Scientist: The target is a VRR-NUC domain-containing protein, with this sequence: MVGPQMRGCDMTRRETYIEAKVCHYAHNKGWRQRKMQFIGRRGCPDRWFMRANGELIIIEFKDPNGKLSPHQRREVNWLKDHGFNAHVVDSIEQGRAIFDEWDAEPEE

The starting design is an 86-residue minibinder: QSERDIEFAFDIIETFAKVLIREGDGEDPKVFREVIRIGVRFAAAFINGGEPLDLDRIRALIAPELSKSQQDELISELRELMRERQ

Predicted complex (target, then binder):
């Protein structure tokens, strides 16, 4: 048996399933991915996706019933403040949409 | 593409980010983003073609954006990554 449940720090089975499906979808669109503890901060790793043309998307996966911790919110906001496309994703549909919308060039 | 090659590509990106983060939160976000995008470009080229890191080219591309000290640190770290991979 694993130790006590640490929902705020550990991924649930549902989070893991969502992540796996989104990673698979992204892979089919040409993205490679890694769990990175990028900025020397403690906490759950962020999942980084990159593509051959220098494109980068960063996703923090959450259970739909989970709450974004203050630490996770700070990390995501830090990445956004530094010009990265960083997202919090709590469903397969949401995750897929991020990659679909990226490929659909927005026009102003 | 091997898993080791993918991990090395992400190690490259992480190295670029670590050097920039050491200069603090005061860095211009546009400069930070452009330097990281250079790192991602070379990492992606490695994944797609297995091309070795061209450190002279990397320095030339980052030189307009980074100080000499940052350039030296980044190049030193990337050289060490390449040595460890051998």

Where does it sit?

Colleague: Binder helix 1 lies across target strand residues R32, Q33, R34, W48 and M50 and reaches loop residues M36 and F38. Helix 2 meets the target's F38, M50 and W78. Every structure and outcome here is a computed prediction, not a measurement.

Scientist: What does I36F do in binder helix 2?

Colleague: Predicted affinity is about the same, so the start remains our template, the design each variant builds on. Isoleucine grazes target F84, while phenylalanine rests against W48 and F84. The pose shifts and binder P29 meets target H82, but the added contacts bring no clear benefit.

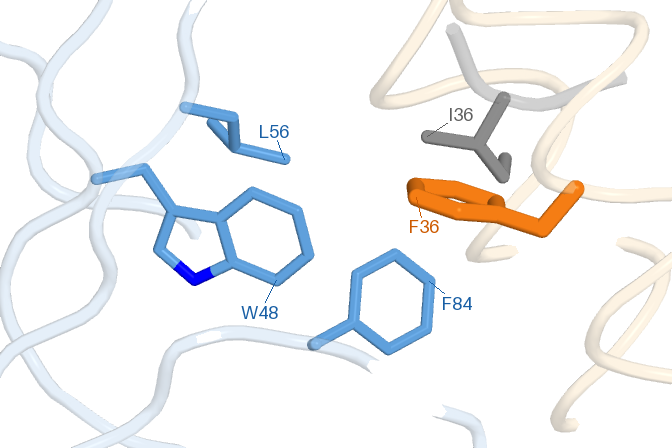
I36F near target W48, L56 and F84, with the old side chain gray, the new one orange and target residues blue. Here and below, any dashes link polar atoms that lie close in one sampled model; the description keeps to bonds found in a majority of the models.

Scientist: And E14W, in helix 1?

Colleague: It is predicted to impair binding. The glutamate lies against target M36, and with tryptophan the binder has no reliable placement. The ring may be too bulky beside that loop.

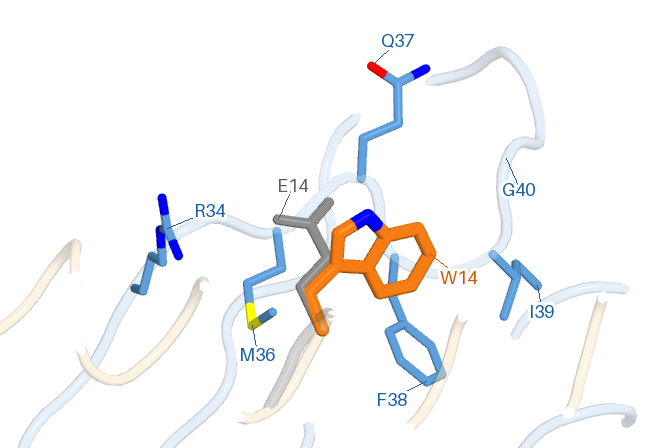
E14W laid onto the template's pose, near target R34, M36, Q37 and F38.

Scientist: What about D11E?

Colleague: The calculation is indifferent, and D11 stays. Aspartate forms a salt bridge with target R34, which the longer glutamate only brushes. Binder F10 also loses target M36, yet neither loss registers in the outcome.

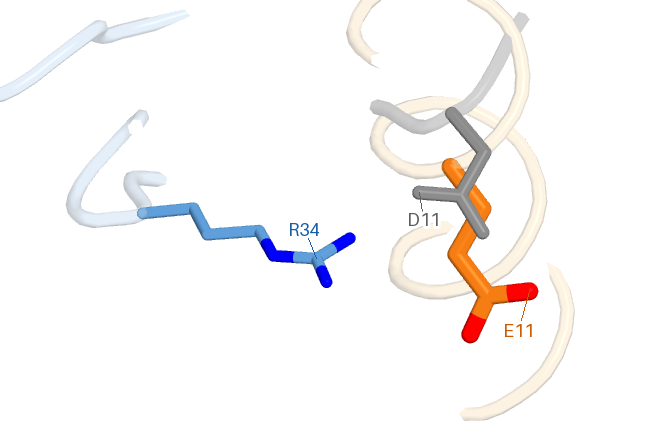
D11E beside target R34.

Scientist: Suppose F10K comes with R37T.

Colleague: The pair is disfavored. F10, in helix 1, nestles among target R32, Q33, R34, M36, W48 and M50, whereas R37, in helix 2, has no stable partner. The variant finds no convincing pose. Burying a charge at position 10 is a plausible cause, though the effects aren't separated.

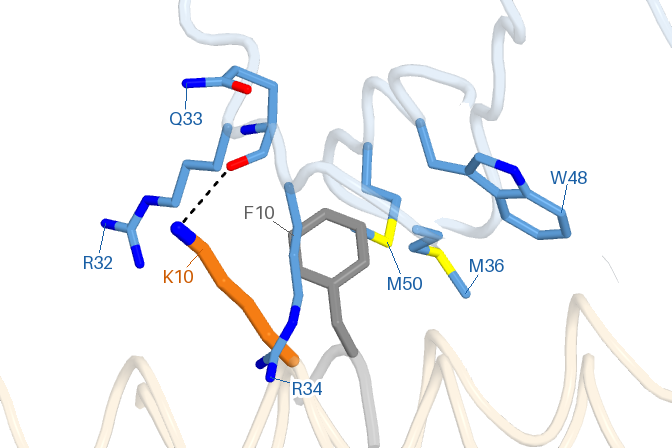
F10K among target R32, R34, W48 and M50.

Scientist: And F10E alone?

Colleague: Predicted affinity is lower, again without a dependable pose. The ring's largely nonpolar surroundings probably cannot compensate a carboxylate for losing its water.

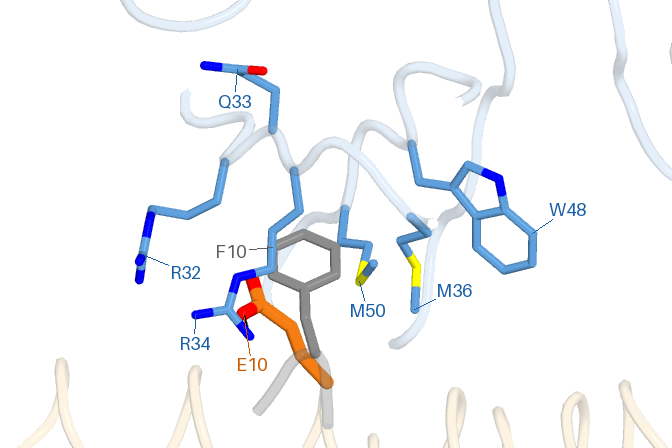
F10E among target R32, R34, W48 and M50.

Scientist: How does R37M fare?

Colleague: It is predicted to improve binding greatly and becomes the template. Where arginine had no lasting contact, methionine reaches target L56. The pose shifts, bringing binder P29 against target H82, while binder R33 meets F84 and hydrogen-bonds to the G83 backbone. A flexible, uncharged chain seems to let helix 2 settle onto this hydrophobic patch.

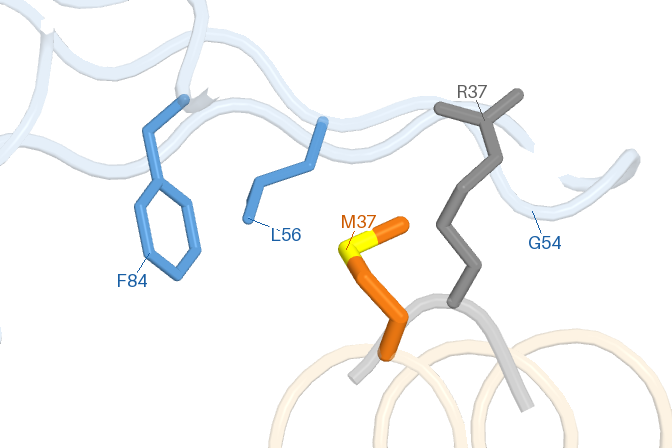
R37M near target G54, L56 and F84.

Scientist: What about R33H with I47L, both in helix 2?

Colleague: The calculation favors them, and both carry forward. Histidine keeps arginine's contacts with target G83 and F84, including the backbone hydrogen bond, and adds H82. Leucine sits against target M50, where isoleucine only skimmed M50 and A52. Either closer fit could be responsible.

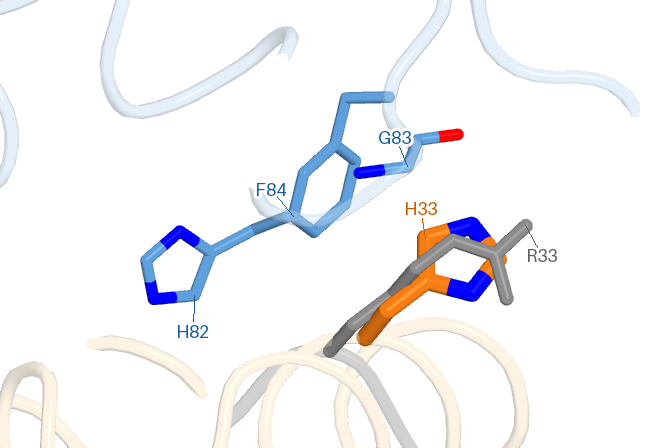
R33H beside target H82, G83 and F84.

Scientist: What happens with F10V?

Colleague: Predicted affinity is far lower. Phenylalanine spans target R32, Q33, R34, W48 and M50, and with valine the binder cannot be placed with confidence. Valine is hydrophobic too, but presumably too short to fill that space.

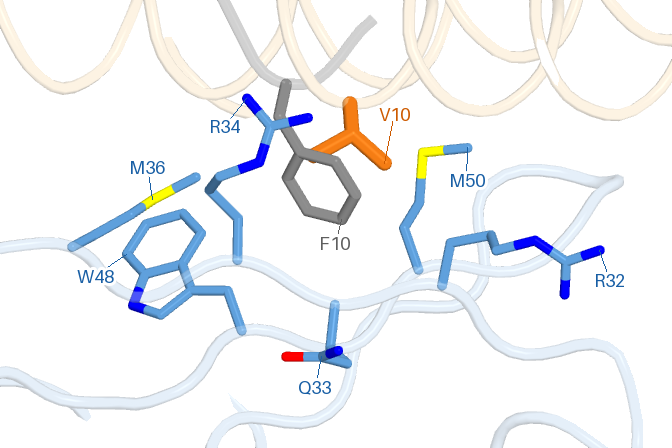
F10V among target R32, R34, W48 and M50.

Scientist: And F32L with H33Q?

Colleague: That variant is strongly disfavored. Leucine keeps target W78 and H82 but loses F84, and glutamine keeps histidine's neighbors without the hydrogen bond to G83. Binder F10 and A43 also lose target W48 and M50, respectively, although A17 gains W48 and I21 gains R41. The two rings may help seat helix 2, but neither substitution can be blamed alone.

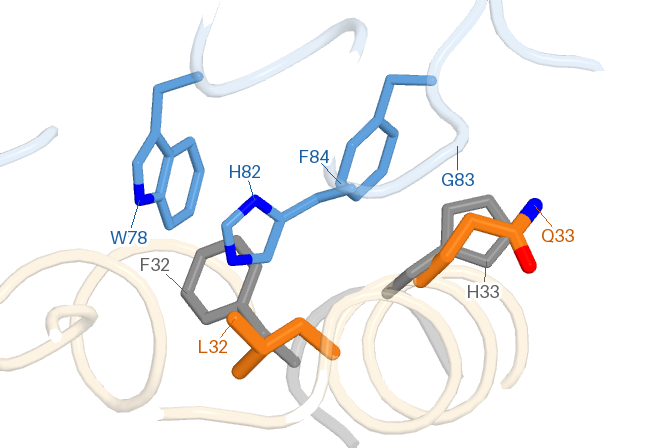
H33Q and F32L near target W78, H82, G83 and F84.

Scientist: How about F10H with A17Y, in helix 1?

Colleague: Together they are predicted to impair binding severely. Histidine retains much of phenylalanine's packing and hydrogen-bonds to the target W48 backbone. Alanine touched target F38 and I39, while tyrosine meets F38, R41 and W48 and hydrogen-bonds to R41 and E75. However, binder I13 loses target M36, and M37 loses L56. The new polar bonds may not repay the disturbed hydrophobic packing.

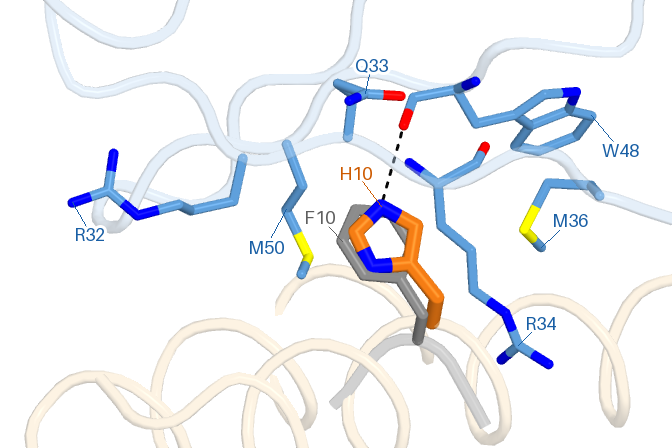
F10H among target R32, R34, M36, W48 and M50.

Scientist: What of F10M with the loop substitution D25F?

Colleague: The calculation disfavors it. Methionine holds target Q33, R34 and M50 but misses R32 and W48. Aspartate 25 grazed target W78, and phenylalanine there finds no consistent partner. Binder A17 and I21 gain contacts, but I13 leaves target M36, and V40 and A43 leave M50, suggesting a looser central fit.

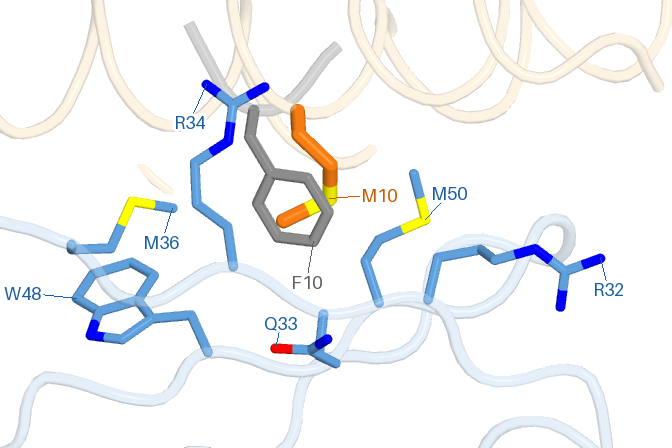
F10M among target R32, Q33, R34, W48 and M50.

Scientist: And F10W?

Colleague: Predicted affinity is lower. Tryptophan keeps phenylalanine's partners and adds target F49, but binder I13, A17 and A43 lose target M36, F38 and M50, respectively. The larger ring may prop its neighbors away from the surface.

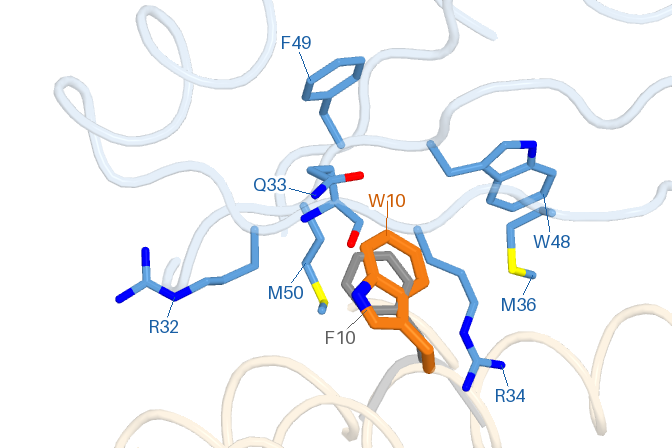
F10W near target R32, R34, W48, F49 and M50.

Scientist: What does M37L do?

Colleague: It is predicted to impair binding sharply. Leucine contacts target W78 and F84 instead of L56, and binder H33 loses its packing against target G83. Being nonpolar is apparently insufficient here, and methionine's unbranched reach may matter.

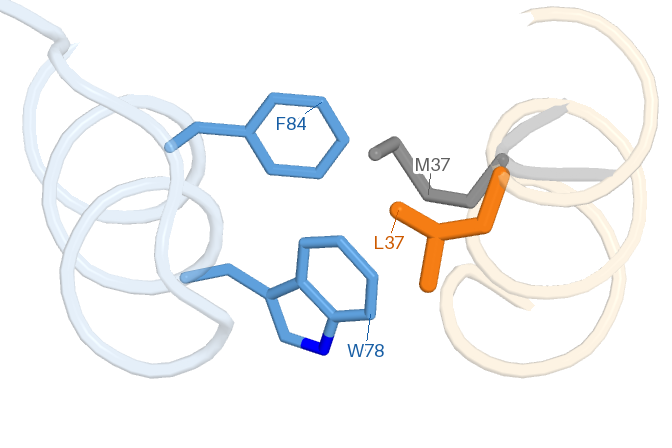
M37L near target W78 and F84, with the old binder laid onto the new pose.

Scientist: And D11G with I21A?

Colleague: This pair is disfavored. Glycine gives up the salt bridge to target R34, and binder E7 loses its own as well. Alanine falls short of target F38 and I39, which isoleucine covered. Either loss could contribute, as could glycine's tendency to destabilize helices.

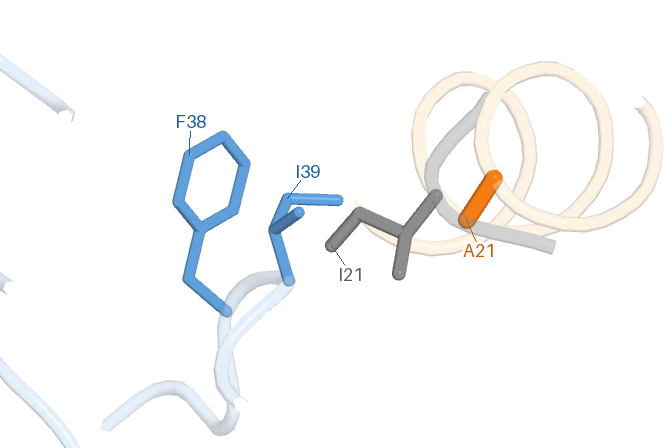
I21A beside target F38 and I39.

Scientist: How does L47V compare?

Colleague: Its predicted affinity is lower. The shorter valine no longer holds target M50. Binder V40 and A43 lose M50 too, and I13 loses M36, so leucine may support packing beyond its own contact.

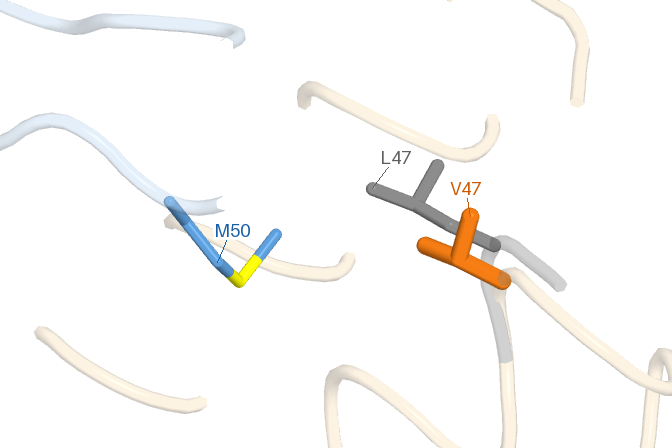
L47V beside target M50.

Scientist: What about T15I, in helix 1?

Colleague: Predicted binding hardly changes, and T15 stays. Neither side chain engages the target steadily. Binder K18 picks up target I39, to no evident advantage.

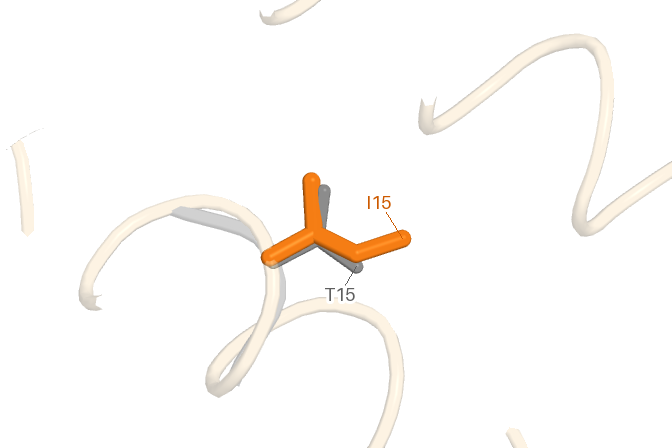
T15I, with no target residue close enough to draw.

Scientist: And N48F, in helix 2?

Colleague: It is favored by the calculation and joins the template. Asparagine merely brushed target A52, whereas phenylalanine lies against R32, M50, R51 and A52. The ring probably buries nonpolar surface that the small amide left exposed.

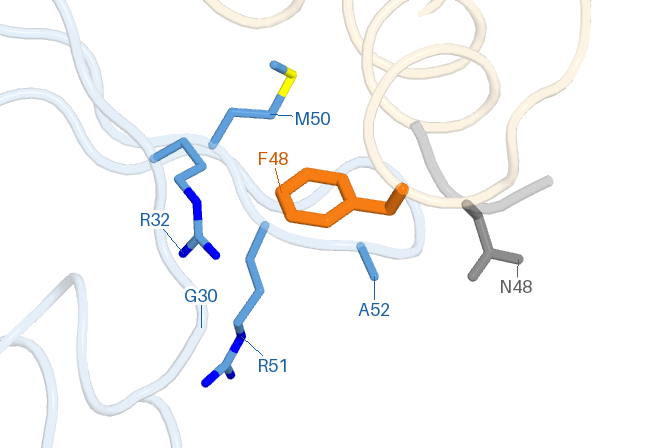
N48F near target G30, R32, M50, R51 and A52.

Scientist: What does A60R do in helix 3?

Colleague: It leaves predicted affinity essentially level, so A60 stays. Neither residue makes a lasting contact with the target.

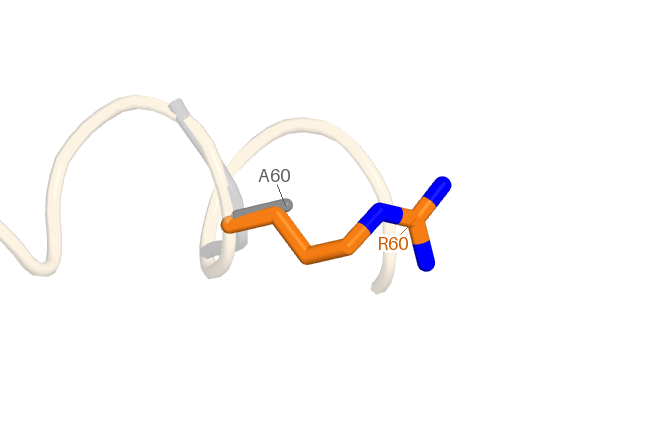
A60R, with no target residue close enough to draw.

Scientist: Which design ranks highest overall?

Colleague: The one carrying R33H, R37M, I47L and N48F. Its predicted affinity is far higher than the start's, and its interface is modelled with confidence.

Its sequence is: QSERDIEFAFDIIETFAKVLIREGDGEDPKVFHEVIMIGVRFAAAFLFGGEPLDLDRIRALIAPELSKSQQDELISELRELMRERQ

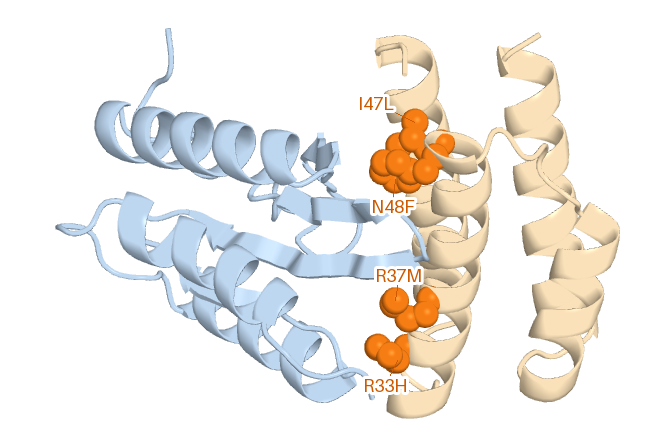
The whole final complex, with the target pale blue, the binder pale orange and side chains that differ from the start as orange spheres.

Scientist: So what does this target want from a binder?

Colleague: The predictions favor closely fitted hydrophobic packing from two helices, with polar contacts alongside. On binder helix 1, they prefer phenylalanine at position 10, against target R32 to R34, W48 and M50. Acidic E7, D11 and E14 pair with target R34, while nonpolar I13, A17 and I21 cover the area around M36 and F38.

On helix 2, they favor methionine at 37 for target L56, and leucine at 47 and phenylalanine at 48 near target R32 and M50. Binder F32 and H33 suit the patch from target W78 to F84, though that evidence comes from paired substitutions.

They argue against a charged, smaller or larger residue at 10, tryptophan at 14, arginine or leucine at 37, and valine at 47. Substitutions off the interface, at 15 and 60, make little difference, and extra contacts tend not to pay when they displace existing packing.